# Fitting a helical minibinder to a DUF4262 protein

The surface this binder covers is made largely of loops and short stretches of helix, where proline rings and other nonpolar side chains lie among arginines and exposed backbone. It belongs to a DUF4262 domain-containing protein from Actinomycetes. All structures and outcomes here are computed, and no affinity has been measured.

Target sequence: MLLPPVRAPCGRPGRTRRPHSRERDRPRLARDVCRSRDEAPADWAYSISLWHTLRSPEVCIFGLRVETMMSVLNVAGREIRNGHLLGSDQRRDDILNGYSVAVRPVHPSWYRSFFGAGIDFYQAPLFPIMHLFWPGKAGRFPWDDRAQEYCRASQPQLWSSKNETRVCNVERCGGVRQLRGW

Starting binder, 72 residues: MEKLEELKRRYIEELEKNGEKMSSEELTKFMVEFFAEAQKIFEETGDSEEDLFEVMQEFYDILNLFFGKELN

Computed backbone of the complex, before any changes:
């Protein structure tokens, strides 16, 4: 493996934007406040290298401690380098010790919300992303009605289009809603 | 824009024809190929980033109908 996958959120080696690692923290946290849910937004991490080095989707994960998310990305990157592509709808037991993770693609409508460093690196939103979901207690994933609150709240279902106005994160609660392309 | 729309149409037609038979791995590779071709077209044309986002989202909306079929 070349370099480890992108460290949490500040992203690319050599970018001048290190000043805060905050490119992910500050704007996204503000946006999560607008989701009409009471849950705080979660940290997330994603890789920025797999697409240009291996022609593989990048990988992201939400809602765990930073050290754990970095470890998950490193393991996933290693599996991909060894020829084990992450495919949508997979359940993988070889990524997070003791847990089965689920794989789903990220809908492009979320790229500007969470993946801006990737857009800057690739100079366009032209890189596929796979999202790894982890289960809570009893093996329940975020889409299970009986999943624990943090499991559901910290892992947004990014395979669905952001344009769905009925999701609780439609940005109405904070008044930061932007009207698009009239 | 013509080239991006033609690419989108070609890929959607293939999904409509064969997408229900494609495994999750095949659908993932199909998606990867779309991204690679779209990147090449975008680099070769003067299309706007907004037009690109629109095409990508439209493709993805159709593609998402075929993911999760293995759960049925």
């Amino acid at each position: 493996m070349l370099l480890p996958p992108v460290r949490a959120p500040c992203g690319r080696p050599g970018r001048t934007r290190r000043p805060h690692s905050r490119e992910r923290d500050r704007p996204r946290l503000a946006r999560d406040v607008c989701r009409s849910r009471d849950e705080a937004p979660a940290d997330w991490a994603y890789s920025i290298s797999l697409w240009h080095t291996l022609r593989s989707p990048e990988v992201c994960i939400f809602g765990l401690r930073v050290e754990t998310m970095m470890s998950v990305l490193n393991v996933a990157g290693r599996e991909i380098r060894n020829g084990h592509l992450l495919g949508s709808d997979q359940r993988r037991d070889d990524i997070l010790n003791g847990y089965s993770v689920a794989v789903r693609p990220v809908h492009p409508s979320w790229y500007r919300s969470f993946f801006g460093a990737g857009i800057d690196f690739y100079q366009a939103p032209l890189f596929p992303i796979m999202h790894l979901f982890w289960p809570g207690k009893a093996g329940r994933f975020p889409w299970d009605d009986r999943a624990q609150e943090y499991c559901r709240a910290s892992q947004p279902q990014l395979w669905s289009s952001k344009n769905e106005t009925r999701v609780c994160n439609v940005e109405r609660c904070g008044g930061v809603r932007q009207l698009r392309g009239w | 824009m013509e080239k991006l729309e033609e690419l989108k149409r070609r890929y959607i037609e293939e999904l409509e024809k064969n997408g229900e038979k494609m495994s999750s791995e095949e659908l993932t590779k199909f998606m990867v190929e779309f991204f690679a071709e779209a990147q090449k077209i975008f680099e070769e044309t003067g299309d706007s980033e907004e037009d690109l986002f629109e095409v990508m989202q439209e493709f993805y909306d159709i593609l998402n109908l075929f993911f999760g079929k293995e759960l049925n």

The binder's second helix lies across target W51 and L126 to P128. Its third runs past target P125, R112 and P105 to S109, and its terminal loop reaches target D89. Each mutation is made in the working design, the best so far, and compared with it.

## Trial 1: Position 39

Applied to the working design, Q to M at position 39 is predicted to disfavor binding. Binder Q39, on the second helix, hydrogen-bonds to target R55 and rests against L126. Methionine only grazes target A124 and L126, and the binder shifts, losing F42's packing and E50's salt bridge. The missing amide is a likely cause.

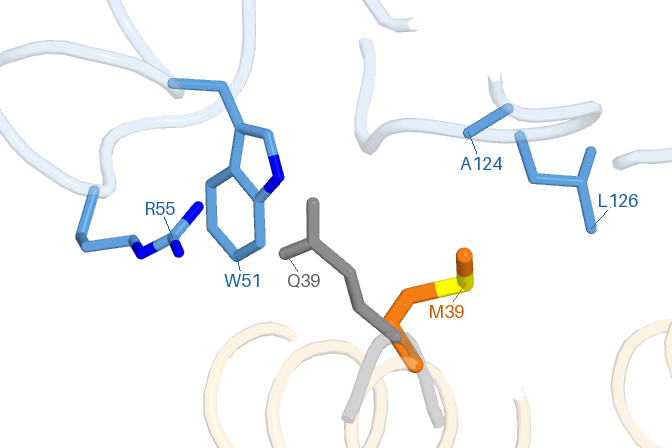
Q to M at position 39 near target W51, R55, A124 and L126, with the old side chain gray, the new one orange and target residues blue. The close-ups each come from a single predicted structure, whose polar contacts are dashed; the discussion ignores those that don't recur across predictions.

## Trial 2: Position 39

The variant with Q to I at position 39 is a weaker predicted binder. Isoleucine cannot hydrogen-bond to target R55 and only brushes L126. A new contact between binder E70 and target D89 does not appear to compensate.

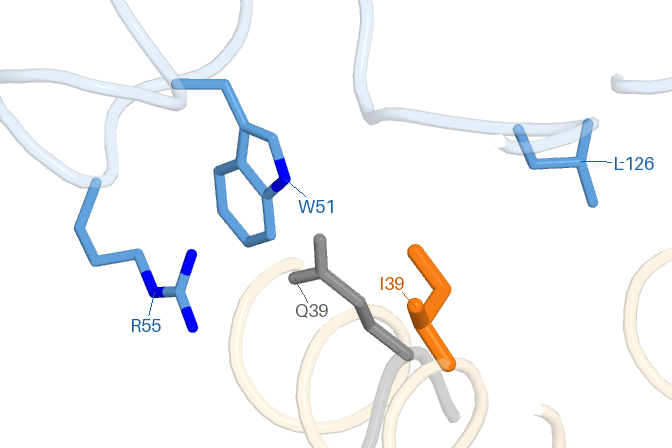
Q to I at position 39, with target W51, R55 and L126.

## Trial 3: Position 36

With A to M at position 36, predicted binding holds. Alanine, on the second helix, sits against target W51. Methionine keeps that contact and reaches R55, but binder Q39 loses its hydrogen bond to that arginine. Gain and loss may cancel, and the alanine stays.

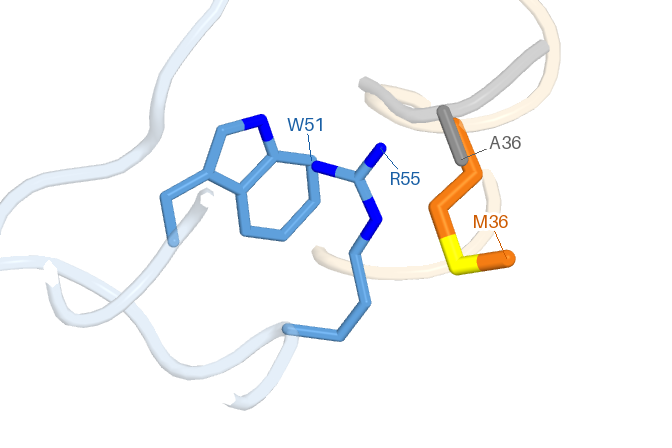
A to M at position 36, with target W51 and R55.

## Trial 4: Position 39

Q to G at position 39 strongly disfavors binding in the prediction. Glycine gives up target R55 and L126 and makes no lasting contact of its own. The binder moves, and its F35 and A36 come away from target W51. Glycine's flexibility may also loosen the helix.

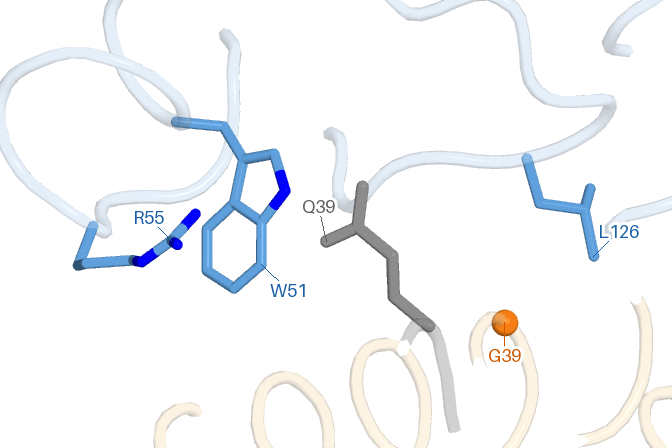
Q to G at position 39, with target W51, R55 and L126.

## Trial 5: Position 67

The variant with F to Y at position 67 is expected to bind more weakly. In the binder's terminal loop, phenylalanine lies against target S88 and P105, and tyrosine adds D89. Elsewhere, binder M31 gains target P128 while A36 loses W51. These contacts do not clearly explain the decline.

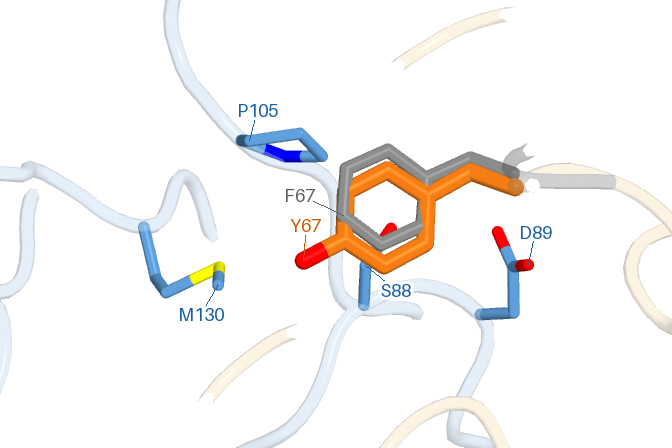
F to Y at position 67, with target S88, D89, P105 and M130.

## Trial 6: Position 38

With A to E at position 38, predicted binding worsens sharply. This second-helix alanine only skims target L126, yet the glutamate variant yields no reliable model of the complex. A larger, charged side chain may fit poorly beside the leucine or disturb the binder's own packing.

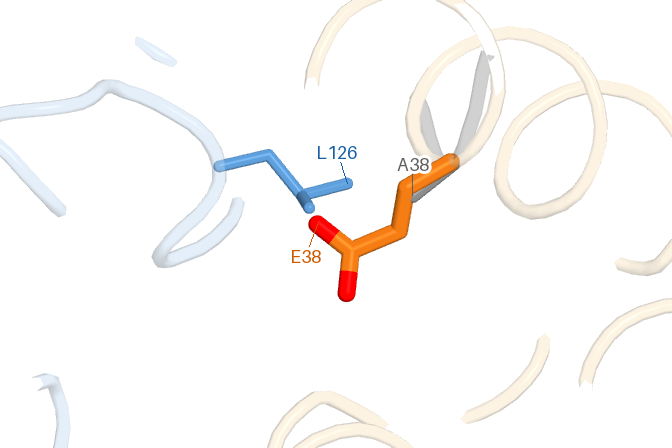
A to E at position 38 near target L126, with the variant superimposed on the earlier design's pose.

## Trial 7: Position 52

L to K at position 52 is computed to be binding-neutral. Both side chains reach from the third helix to target P125 and L126, so lysine's hydrocarbon stem can probably stand in for leucine. Binder Q39 gains a hydrogen bond to target W51, while S24 loses one to S88. The working design keeps leucine.

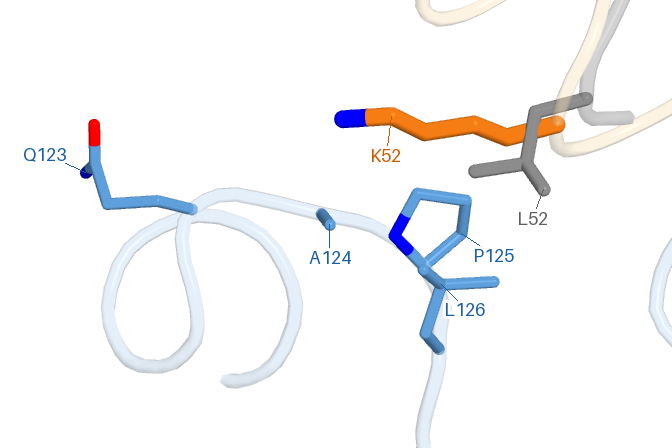
L to K at position 52, with target Q123, A124, P125 and L126.

## Trial 8: Position 39

The variant with Q to L at position 39 is a weaker binder in the model. Leucine trades the hydrogen bond to target R55 for glancing contacts with W51, A124 and L126, and neighboring packing rearranges. Methionine, isoleucine, glycine and leucine all fall short, suggesting that this site needs glutamine's polar tip as well as its reach.

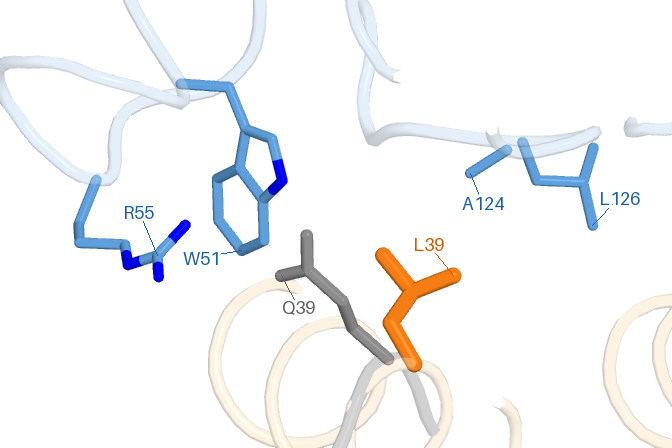
Q to L at position 39, with target W51, R55, A124 and L126.

## Trial 9: Position 60

With Y to R at position 60, predicted binding improves. Tyrosine, on the third helix, lies along target P105 to P108. Arginine keeps most of that packing and adds hydrogen bonds to the backbone of P105 and V106. Its guanidinium group suits exposed carbonyl oxygens, which plausibly outweighs a few contacts lost elsewhere. This variant becomes the working design.

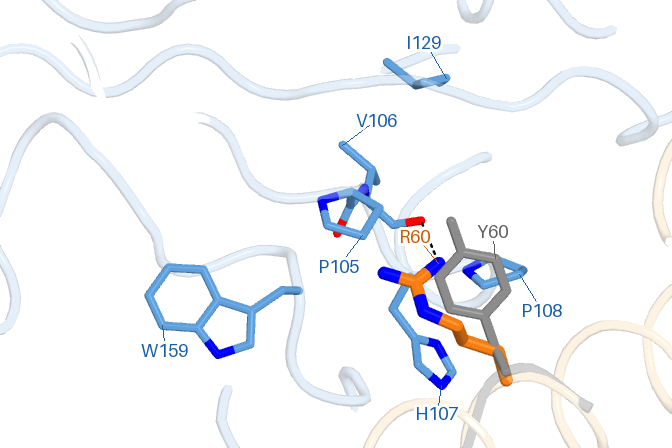
Y to R at position 60, with target P105 to P108, I129 and W159.

## Trial 10: Position 57

Q to W at position 57 is predicted to disfavor binding heavily. Glutamine, a helical turn before binder R60, rests on target H107, P108 and S109. Tryptophan leaves P108 and reaches N163. Binder E58 gains a salt bridge to target R177, but R60 loses its hydrogen bond to P105, perhaps because the bulky ring upsets the local fit.

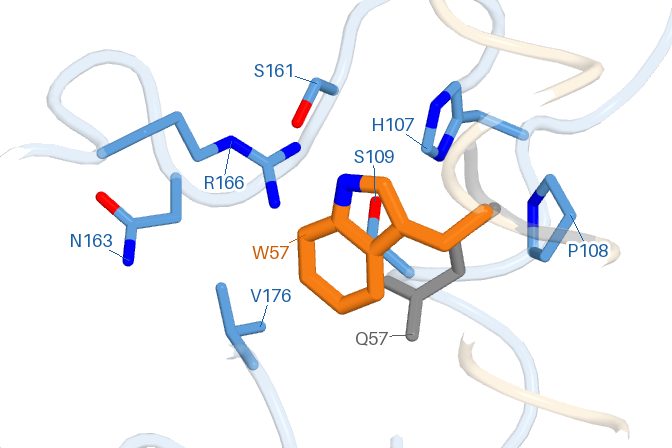
Q to W at position 57 near target H107, P108, S109 and N163, with the old binder superimposed on the new pose.

## Trial 11: Position 71

The variant with L to M at position 71 is an equivalent binder by prediction. Either side chain in the terminal loop lies against target D89 and R104, so the exact nonpolar shape seems to matter little. The mutation is not carried forward.

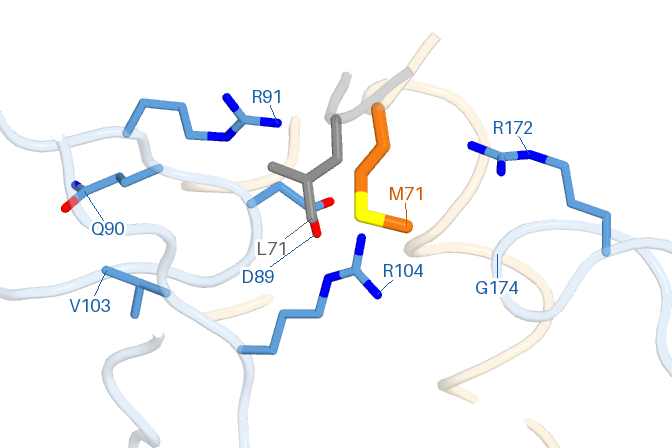
L to M at position 71, with target D89, R91 and R104 among its neighbors.

## Trial 12: Position 53

With F to E at position 53, modelled binding falls steeply. The phenylalanine, on the third helix, sits among target P108, R112 and P125. With glutamate, the binder cannot be placed dependably. Although an acid could pair with R112, the ring's packing against the prolines is probably worth much more.

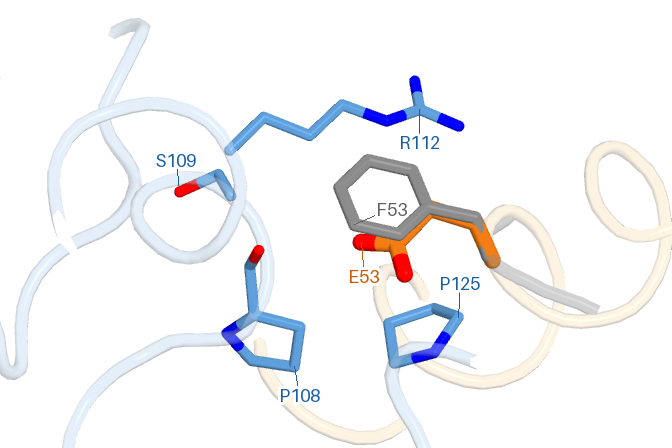
F to E at position 53 near target P108, S109, R112 and P125, with the variant superimposed on the earlier design's pose.

## Trial 13: Position 64

N to M at position 64 greatly disfavors predicted binding. Late in the third helix, asparagine hydrogen-bonds to the backbone of target W159. Methionine touches P105 and W159 but cannot replace that bond, and contacts along the second helix are reshuffled. Added nonpolar contact seems a poor exchange for a well-placed amide.

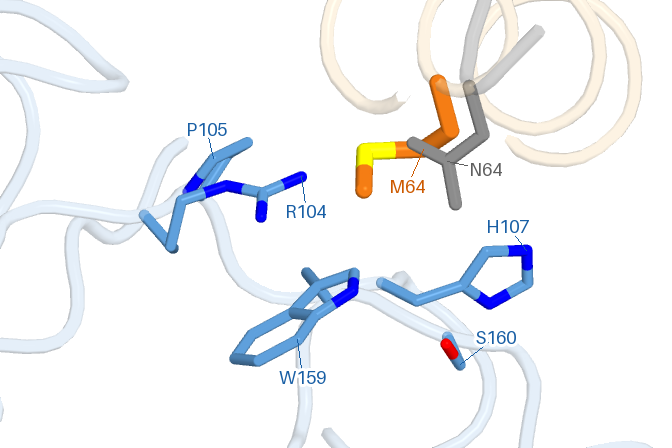
N to M at position 64, with target R104, P105, H107, W159 and S160.

## Trial 14: Position 57

The variant with Q to E at position 57 is a stronger predicted binder and becomes the working design. Glutamate touches the same target residues, H107, P108 and S109, while binder F53 trades target P108 for Y111. The contacts give no clear reason for the gain. Unlike tryptophan, glutamate preserves glutamine's shape, and its charge may suit this arginine-rich target.

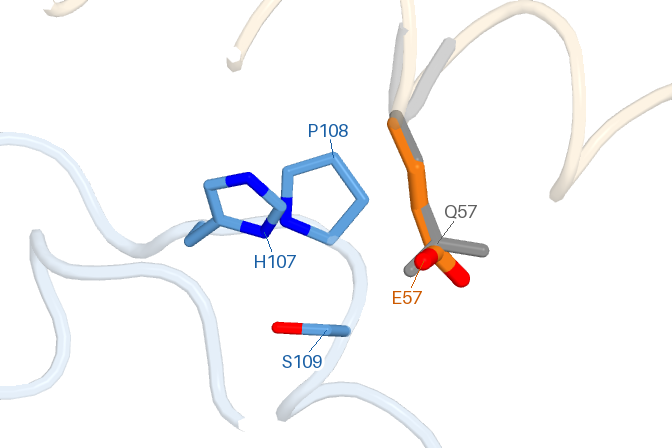
Q to E at position 57, with target H107, P108 and S109.

## Trial 15: Position 35

With F to E at position 35, computed binding worsens drastically. From the second helix, phenylalanine nestles among target W51, L126, F127 and P128. The glutamate variant gives no trustworthy binding arrangement, presumably because it puts a charge into a nonpolar patch and removes the ring that covers it.

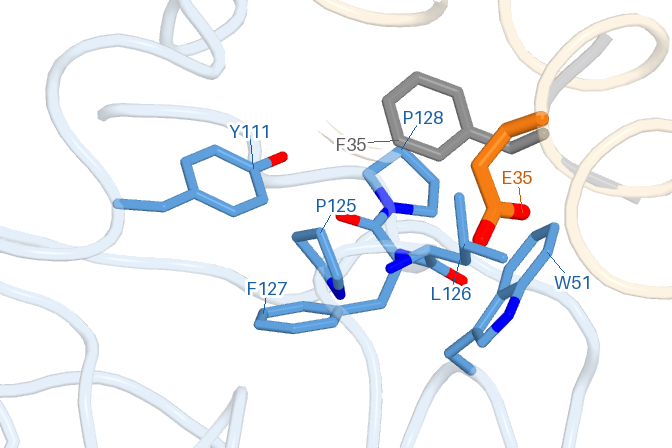
F to E at position 35 near target W51, Y111 and P125 to P128, with the variant superimposed on the earlier design's pose.

## The final design

The best design carries Y to R at position 60 and Q to E at position 57. It is predicted to bind far better than the starting design, with a confidently modelled interface.

Final sequence: MEKLEELKRRYIEELEKNGEKMSSEELTKFMVEFFAEAQKIFEETGDSEEDLFEVMEEFRDILNLFFGKELN

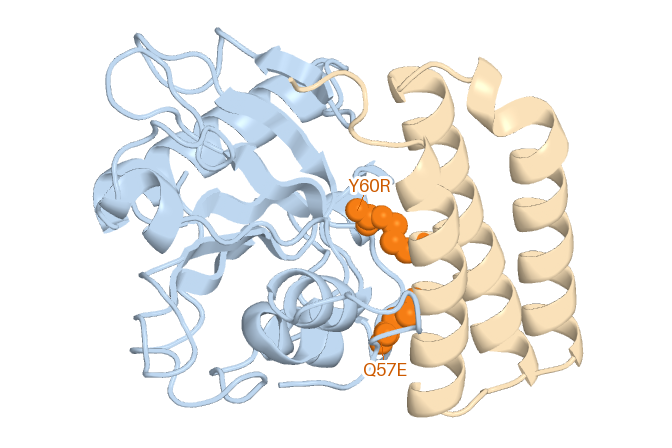
The final complex, with the target pale blue, the binder pale orange and side chains that differ from the start as orange spheres.

## What this target wants

The predictions favor aromatic anchors at binder positions 35 and 53, the first against target W51 and L126 to P128, the second against Y111, R112 and P125. Around them they favor specific polar side chains: binder Q39 for target R55, R60 for the backbone of P105 and V106, N64 for the backbone of W159, and E57 beside H107 to S109.

Binder positions 36, 52 and 71 tolerate the substitutions tried, while 67 does better with phenylalanine than tyrosine. The predictions argue against glutamate at 35, 38 or 53, tryptophan at 57, glycine at 39, and nonpolar replacements for the amides at 39 and 64.